The starting design was an 83-residue helical minibinder that laid its second and third helices against a mostly helical patch of the target, a DNA-binding MerR transcriptional regulator from Eubacteriales.

Target: MKQYSIRVISEITQFPASTLRYYEKLGLLKGVERDKNGLRIYNEVHLQQLRSIKCFKDCGMSLGEICKFYKYENDLEGNIEEILDLILNSEKELTDRIGEMQEQLLHIQHKVRYYQGIKHAIVHHEKWGRFEDYA

Starting design: MADFSSFDELDEAFAELVEFVAGLLYESGNENFAELFSELLEAYAEAEGDEKAREEIYEFMAELAADIEEELAEEEEDDEDDQ

Folding the sequences together gives this model.
């Protein structure tokens, strides 16, 4: 099994070494071994753990929610409702963010129309309207 | 003993460290450092009334600062090879 130093796995995953040590303290990285000099040794299992954490973070889960998720997953039959609540909440939050981004898109599209109108007026030596005139 | 004359001494030290790290983050621009910074801030807030936990979080914030300083020092060394 391939082994990595903290520096190498940090470079691969883009998690700083301080993040890797903190996640180990939190129990998100399990089974981190030490070499004969006391230095941390990581393997492909840790690499996959970190990729999974990255995916959850990209979906908008907080570190606390990710910790809860893995705690619940230790007993799926006992914690399936708690797991579903976490994932459904993450889905709702992501859907809300998409809605916010769609509103931001509408606003910038309004600005595009406004400044295109200004450009047209300048080229034709005309006055341009107010911002609201280009909705 | 962890008895500062009040919790205020640890909280003041943390606030100063936070300001220092925020300056380092601005200089670094590395979003991965900023992410841990935010996580430690949240953990510190959630640990209200737990001085031992807050001291541990302070130590992780100090480790973050050291990691950022190390990266910035490496970037300065790499920016200019004598030509």
């Amino acid at each position: 099994m391939k082994q990595y130093s903290i520096r190498v796995i940090s470079e691969i995953t883009q998690f700083p070494a301080s993040t890797l040590r903190y996640y180990e303290k939190l129990g998100l990285l399990k089974g981190v071994e030490r070499d004969k000099n006391g230095l941390r040794i990581y393997n492909e299992v840790h690499l996959q753990q970190l990729r999974s954490i990255k995916c959850f973070k990209d979906c908008g889960m907080s570190l606390g929610e990710i910790c809860k998720f893995y705690k619940y997953e230790n007993d799926l039959e006992g914690n399936i409702e708690e797991i579903l609540d976490l994932i459904l909440n993450s889905e709702k939050e992501l859907t809300d963010r998409i809605g916010e981004m769609q509103e931001q898109l509408l606003h910038i599209q309004h600005k595009v129309r406004y400044y295109q109108g200004i450009k047209h007026a300048i080229v034709h030596h005309e006055k341009w309207g107010r911002f609201e005139d280009y909705a | 003993m962890a008895d500062f004359s009040s919790f205020d001494e640890l909280d003041e030290a943390f606030a100063e460290l936070v300001e220092f790290v925020a300056g380092l983050l601005y200089e670094s621009g590395n979003e991965n450092f900023a992410e841990l910074f935010s996580e430690l801030l949240e953990a510190y807030a959630e640990a209200e009334g737990d001085e031992k936990a807050r001291e541990e979080i302070y130590e992780f914030m100090a480790e973050l600062a050291a990691d950022i300083e190390e990266e910035l020092a490496e970037e300065e060394e790499d920016d200019e090879d004598d030509q």

In the middle of the interface, binder Leu36, Leu40 and Phe60 gathered around target Tyr22. Acidic binder side chains surrounded them, pairing with target Arg21, Lys25 and Lys57, while binder Asn32 and Phe33 covered target Pro16. All structures and outcomes here were computed, and only experiments could confirm them.

## Candidate 1: L36I + E39K

On helix 2, Leu36 lay against target Ser18, Thr19 and Tyr22, while Glu39 hydrogen-bonded to target Tyr23, paired with Lys57 and touched Leu63. The candidate was far inferior by the score and had no reliable pose. Lysine may have repelled target Lys57, or the β-branched isoleucine may have fitted poorly.

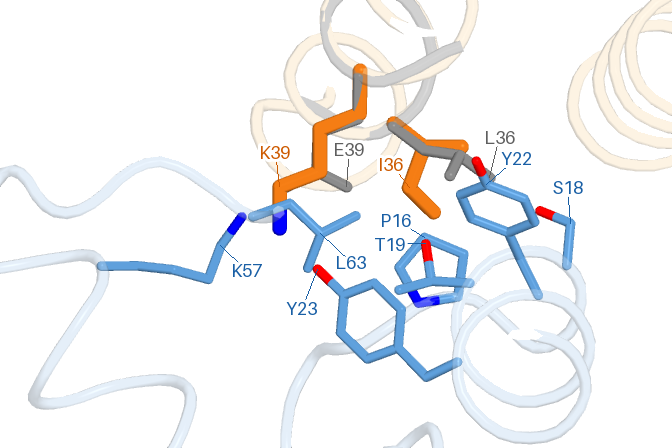
L36I + E39K laid onto the earlier pose, with old side chains gray, new ones orange and target residues, including Tyr22 and Lys57, blue. Dashes in these pictures mark polar contacts in a single prediction; the description keeps to bonds found in a majority of the models.

## Candidate 2: L36D

Aspartate replaced the leucine resting on target Ser18, Thr19 and Tyr22. By the score, this was far inferior to the baseline. The binder could not be placed with confidence, plausibly because partly burying a carboxylate is costly.

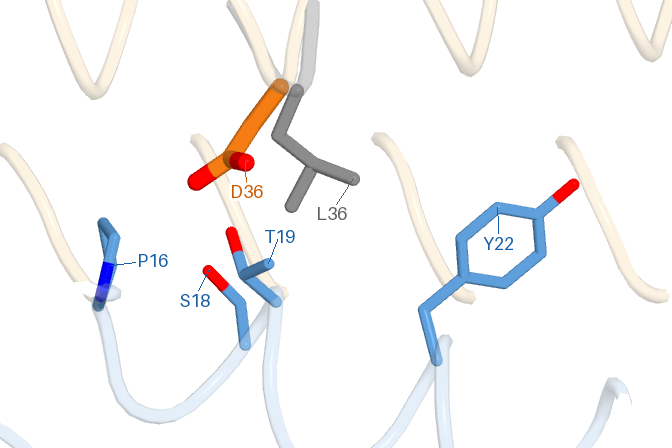
L36D laid onto the earlier pose, beside target Pro16, Ser18, Thr19 and Tyr22.

## Candidate 3: L40I

One turn along helix 2, Leu40 leaned on target Tyr22. Its isomer proved far inferior, leaving no dependable pose. With size and hydrophobicity nearly unchanged, the position of the branch probably mattered.

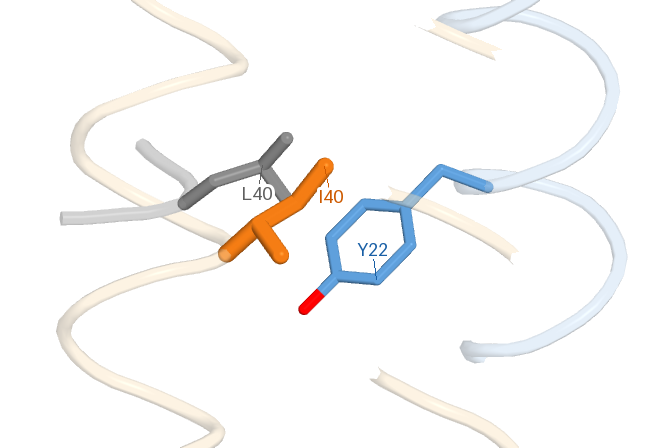
L40I beside target Tyr22.

## Candidate 4: E35H + E63W

Glu35 on helix 2 formed a salt bridge with target Lys57, as Glu63 on helix 3 did with target Arg21. Replacing both gave a far inferior score. The pose was uncertain, perhaps because of the missing charges or the bulk of tryptophan.

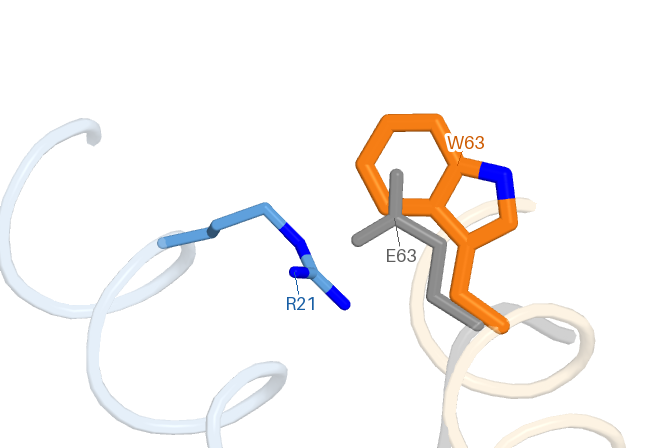
E63W laid onto the earlier pose, near target Arg21.

## Candidate 5: E63D

This edit shortened the acid paired with target Arg21 by one methylene. It was superior by the score and became the baseline. Asp63 kept the salt bridge, while binder Asp67 gave up its own bridge to that arginine and gained a hydrogen bond to the backbone of target Ala17. The shorter acid may have let helix 3 settle more favorably.

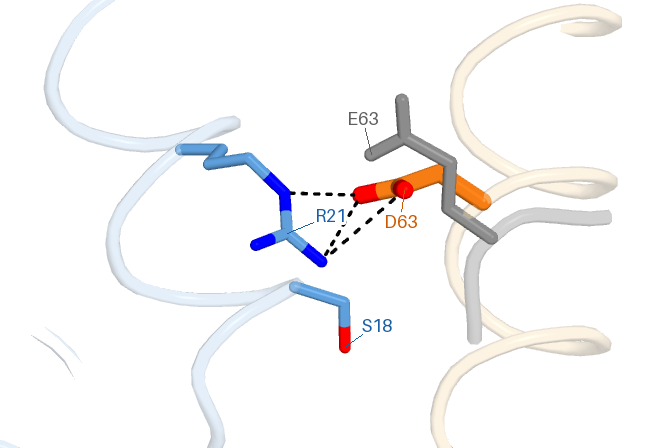
E63D with target Ser18 and Arg21.

## Candidate 6: F33Y + E39D

On helix 2, Phe33 covered target Pro16, and Glu39 reached target Tyr23, Lys57 and Leu63. The score was essentially unchanged, so the baseline stayed. Tyr33 still covered the proline, Asp39 kept only the leucine contact, and binder Leu64 now met target Ser18. That added packing may have offset the lost polar bonds.

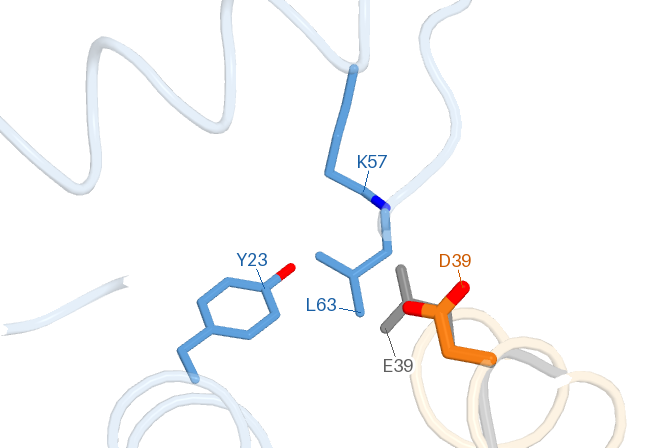
E39D with target Tyr23, Lys57 and Leu63.

## Candidate 7: D78A

Asp78, late in helix 3, had no lasting contact with the target. Alanine there was far inferior by the score. It made no steady contact either, but binder Glu74 lost a salt bridge to target Arg7, and binder Asp67 traded its bond to target Ala17 for the bridge to Arg21. The effect seemed indirect, and its cause was unclear.

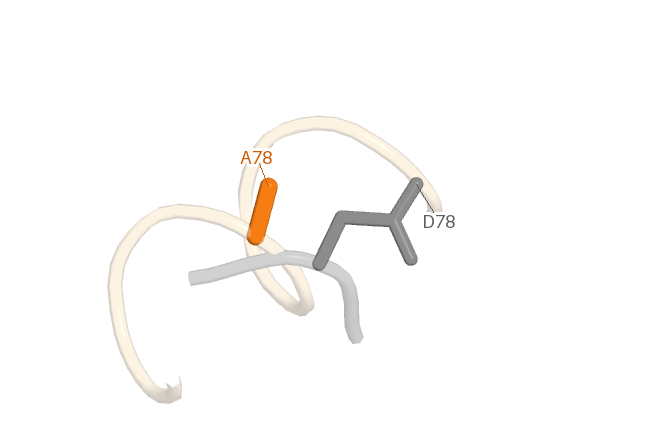
D78A, with no target residue close enough to draw.

## Candidate 8: L36E + D67E

Leu36 sat against target Ser18, Thr19 and Tyr22, while Asp67 on helix 3 hydrogen-bonded to target Ser18 and the backbone of Ala17 and Ser18. The pair scored as far inferior, without a trustworthy pose. Charge at 36 may again have been costly, or the longer acid at 67 may have overshot its partners.

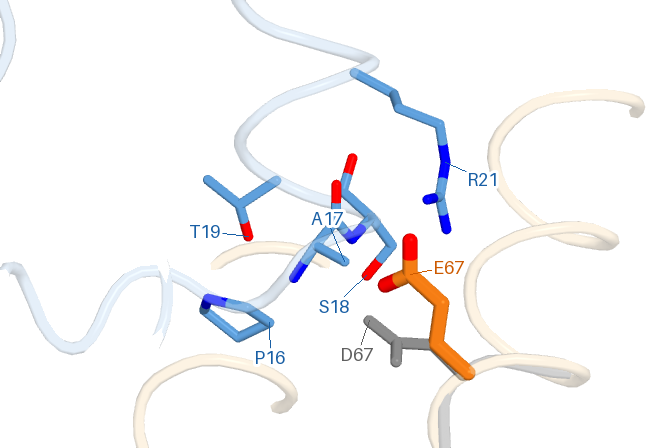
D67E laid onto the earlier pose, near target Ala17, Ser18 and Arg21.

## Candidate 9: E39Y + F60Y

Tyrosines replaced Glu39, which engaged target Tyr23, Lys57 and Leu63, and Phe60 on helix 3, which lay across target Arg21, Tyr22 and Lys25. The result was far inferior to the baseline. In a shifted pose, Tyr39 touched only the leucine, and Tyr60 had lost the arginine. Added bulk at either site could have displaced the binder.

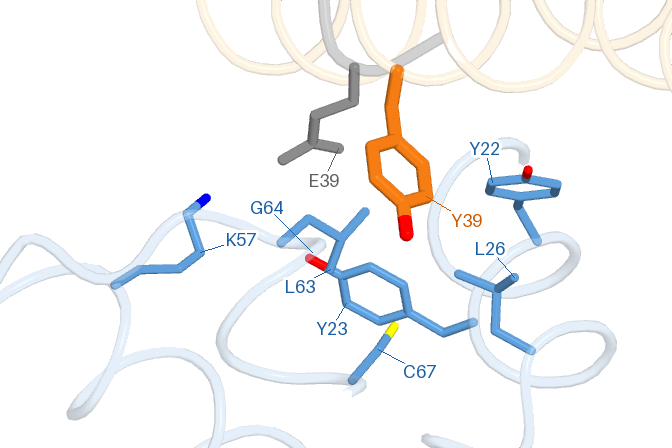
E39Y among target residues including Tyr22, Tyr23, Lys57 and Leu63.

## Candidate 10: E35S + L36H

Glu35 lay against target Lys57 and paired with its charge, and neighboring Leu36 contacted target Ser18, Thr19 and Tyr22. This candidate came out superior by the score, and both edits joined E63D in the baseline.

Ser35 hydrogen-bonded to the lysine, and His36 kept the leucine's partners. Binder Glu39 also gained packing against target Tyr23, as did binder Asp63 against target Ser18. A flat, polar imidazole may suit this hydroxyl-rich patch, although neither edit could be credited alone.

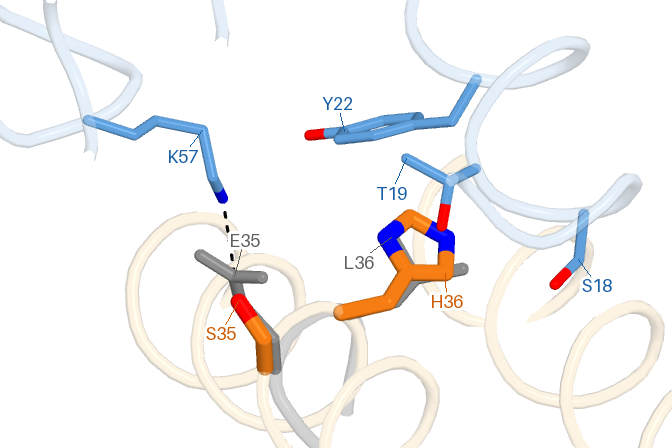
E35S + L36H with target Ser18, Thr19, Tyr22 and Lys57.

## Candidate 11: H36M

Methionine replaced the histidine spanning target Ser18, Thr19 and Tyr22. By the score it was inferior. Met36 held the threonine and tyrosine but lost the serine, suggesting that a flexible chain covered the patch less well than a compact ring.

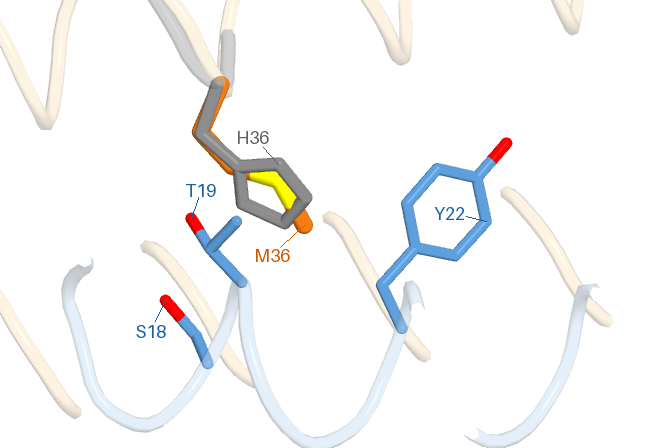
H36M with target Ser18, Thr19 and Tyr22.

## Candidate 12: D3N + E46A

Neither Asp3, in the binder's opening loop, nor Glu46, on helix 2, touched the target consistently. Neutralizing them left the score about level, and the edits were not kept. The replacements also lacked steady contacts, so these charges probably mattered little.

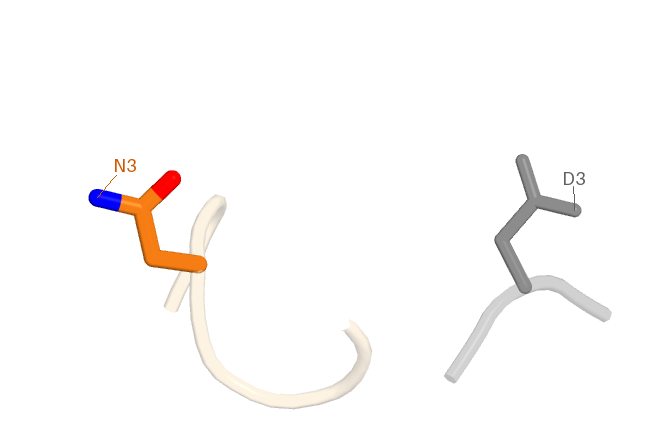
D3N with the old binder laid onto the new pose and no target residue within drawing range.

## Candidate 13: F7L

Phe7 belonged to helix 1 and had no regular partner on the target. The candidate roughly tied with the baseline, which stood. Leu7 found no partner either, and apparently served the fold about as well.

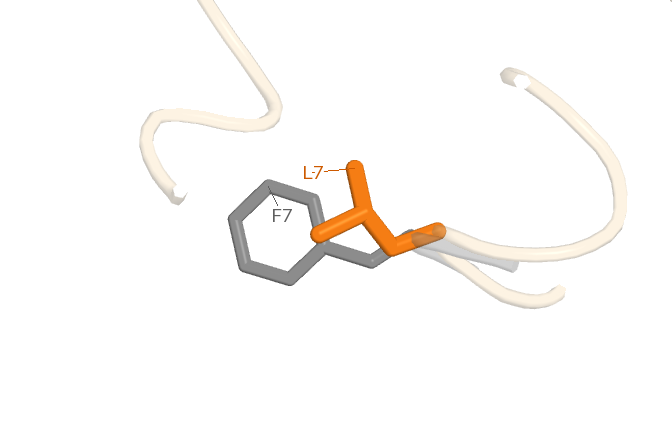
F7L, with no target residue near enough to show.

## Candidate 14: A43G + E56D

Ala43 on helix 2 grazed target Tyr22, and Glu56 on helix 3 formed a salt bridge with target Lys25. Shortening both was far inferior by the score. Neither new residue held a target contact, and glycine may also have loosened helix 2.

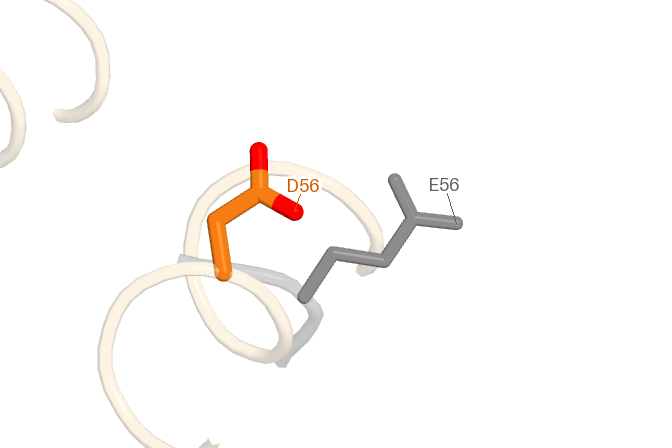
E56D with the old binder laid onto the new pose and no target residue close enough to draw.

## Candidate 15: E56D + E71K

Glu56, the partner of target Lys25, was shortened again, alongside a charge reversal at Glu71, a helix 3 residue without persistent target contact. The score was comparable, and the baseline was retained. Asp56 only brushed the lysine, and Lys71 stayed unengaged. The salt bridge thus looked dispensable, casting suspicion on the previous candidate's glycine, though that edit was never tested alone.

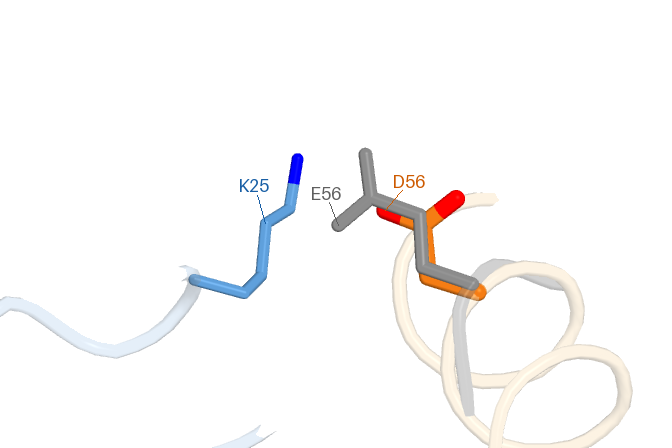
E56D beside target Lys25.

## Candidate 16: F33Y + S38Q

On helix 2, Phe33 rested on target Pro16, while Ser38 had no stable partner. These edits made no appreciable difference to the score and were dropped. Tyr33 kept the proline contact and Gln38 added none, again suggesting that either aromatic ring could serve at 33.

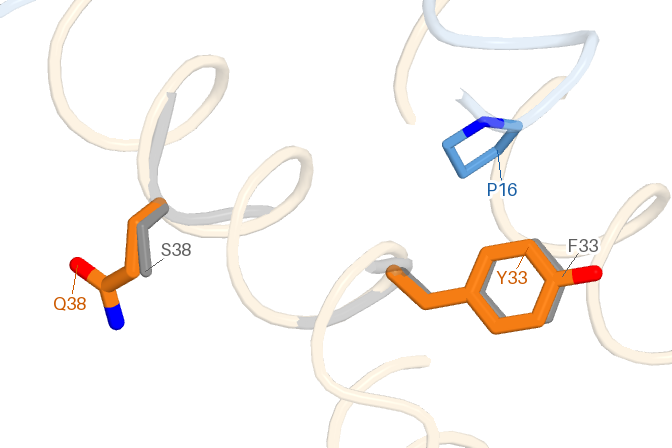
F33Y + S38Q with target Pro16.

## Candidate 17: L40S + D63I

Leu40 contacted target Tyr22, while Asp63 touched target Ser18 and paired with Arg21. This candidate was far inferior by the score, and no convincing pose emerged. Losing the hydrophobic packing, the salt bridge or both could account for that.

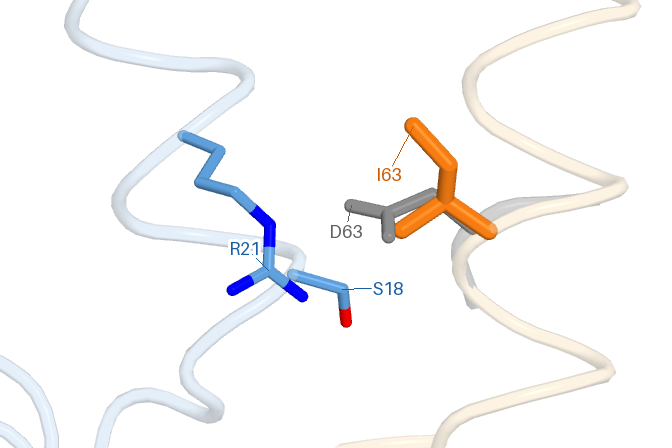
D63I laid onto the earlier pose, near target Ser18 and Arg21.

## The final design and what the target wants

The best design was candidate 10, carrying E35S + L36H + E63D. It was far superior to the start by the score, and its interface was predicted with confidence.

Final design: MADFSSFDELDEAFAELVEFVAGLLYESGNENFASHFSELLEAYAEAEGDEKAREEIYEFMADLAADIEEELAEEEEDDEDDQ

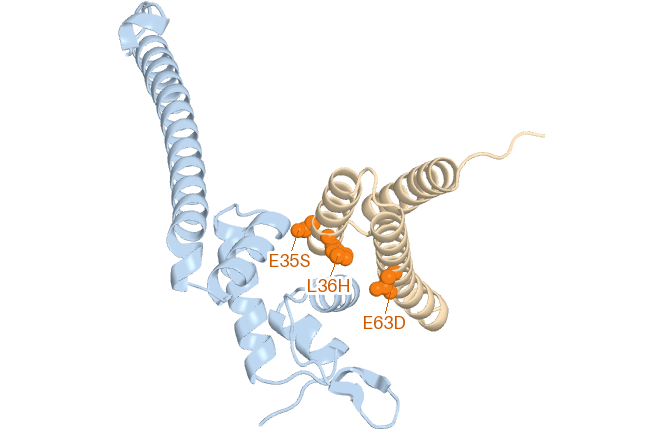
The final complex, with the target pale blue, the binder pale orange and side chains that differ from the start as orange spheres.

The predictions favored close packing around target Tyr22, supplied by binder Leu40, Phe60 and a compact residue at 36 that also reached target Ser18 and Thr19. Histidine at 36, together with serine at 35, did best. Either phenylalanine or tyrosine at 33 could cover target Pro16.

Around that center, they favored binder Asp63 facing target Arg21, and binder Asp67 bonding to the backbone of target Ala17 and Ser18. Binder Glu39 and Glu56 paired with target Lys57 and Lys25, although each could be shortened in one combination without evident cost.

The predictions argued against aspartate or methionine at binder position 36, isoleucine at 40 and, for less obvious reasons, alanine at 78. More tentatively, because these came in pairs, they disfavored glutamate or isoleucine at 36, lysine or tyrosine at 39, glycine at 43 and hydrophobic replacements for the acid at 63.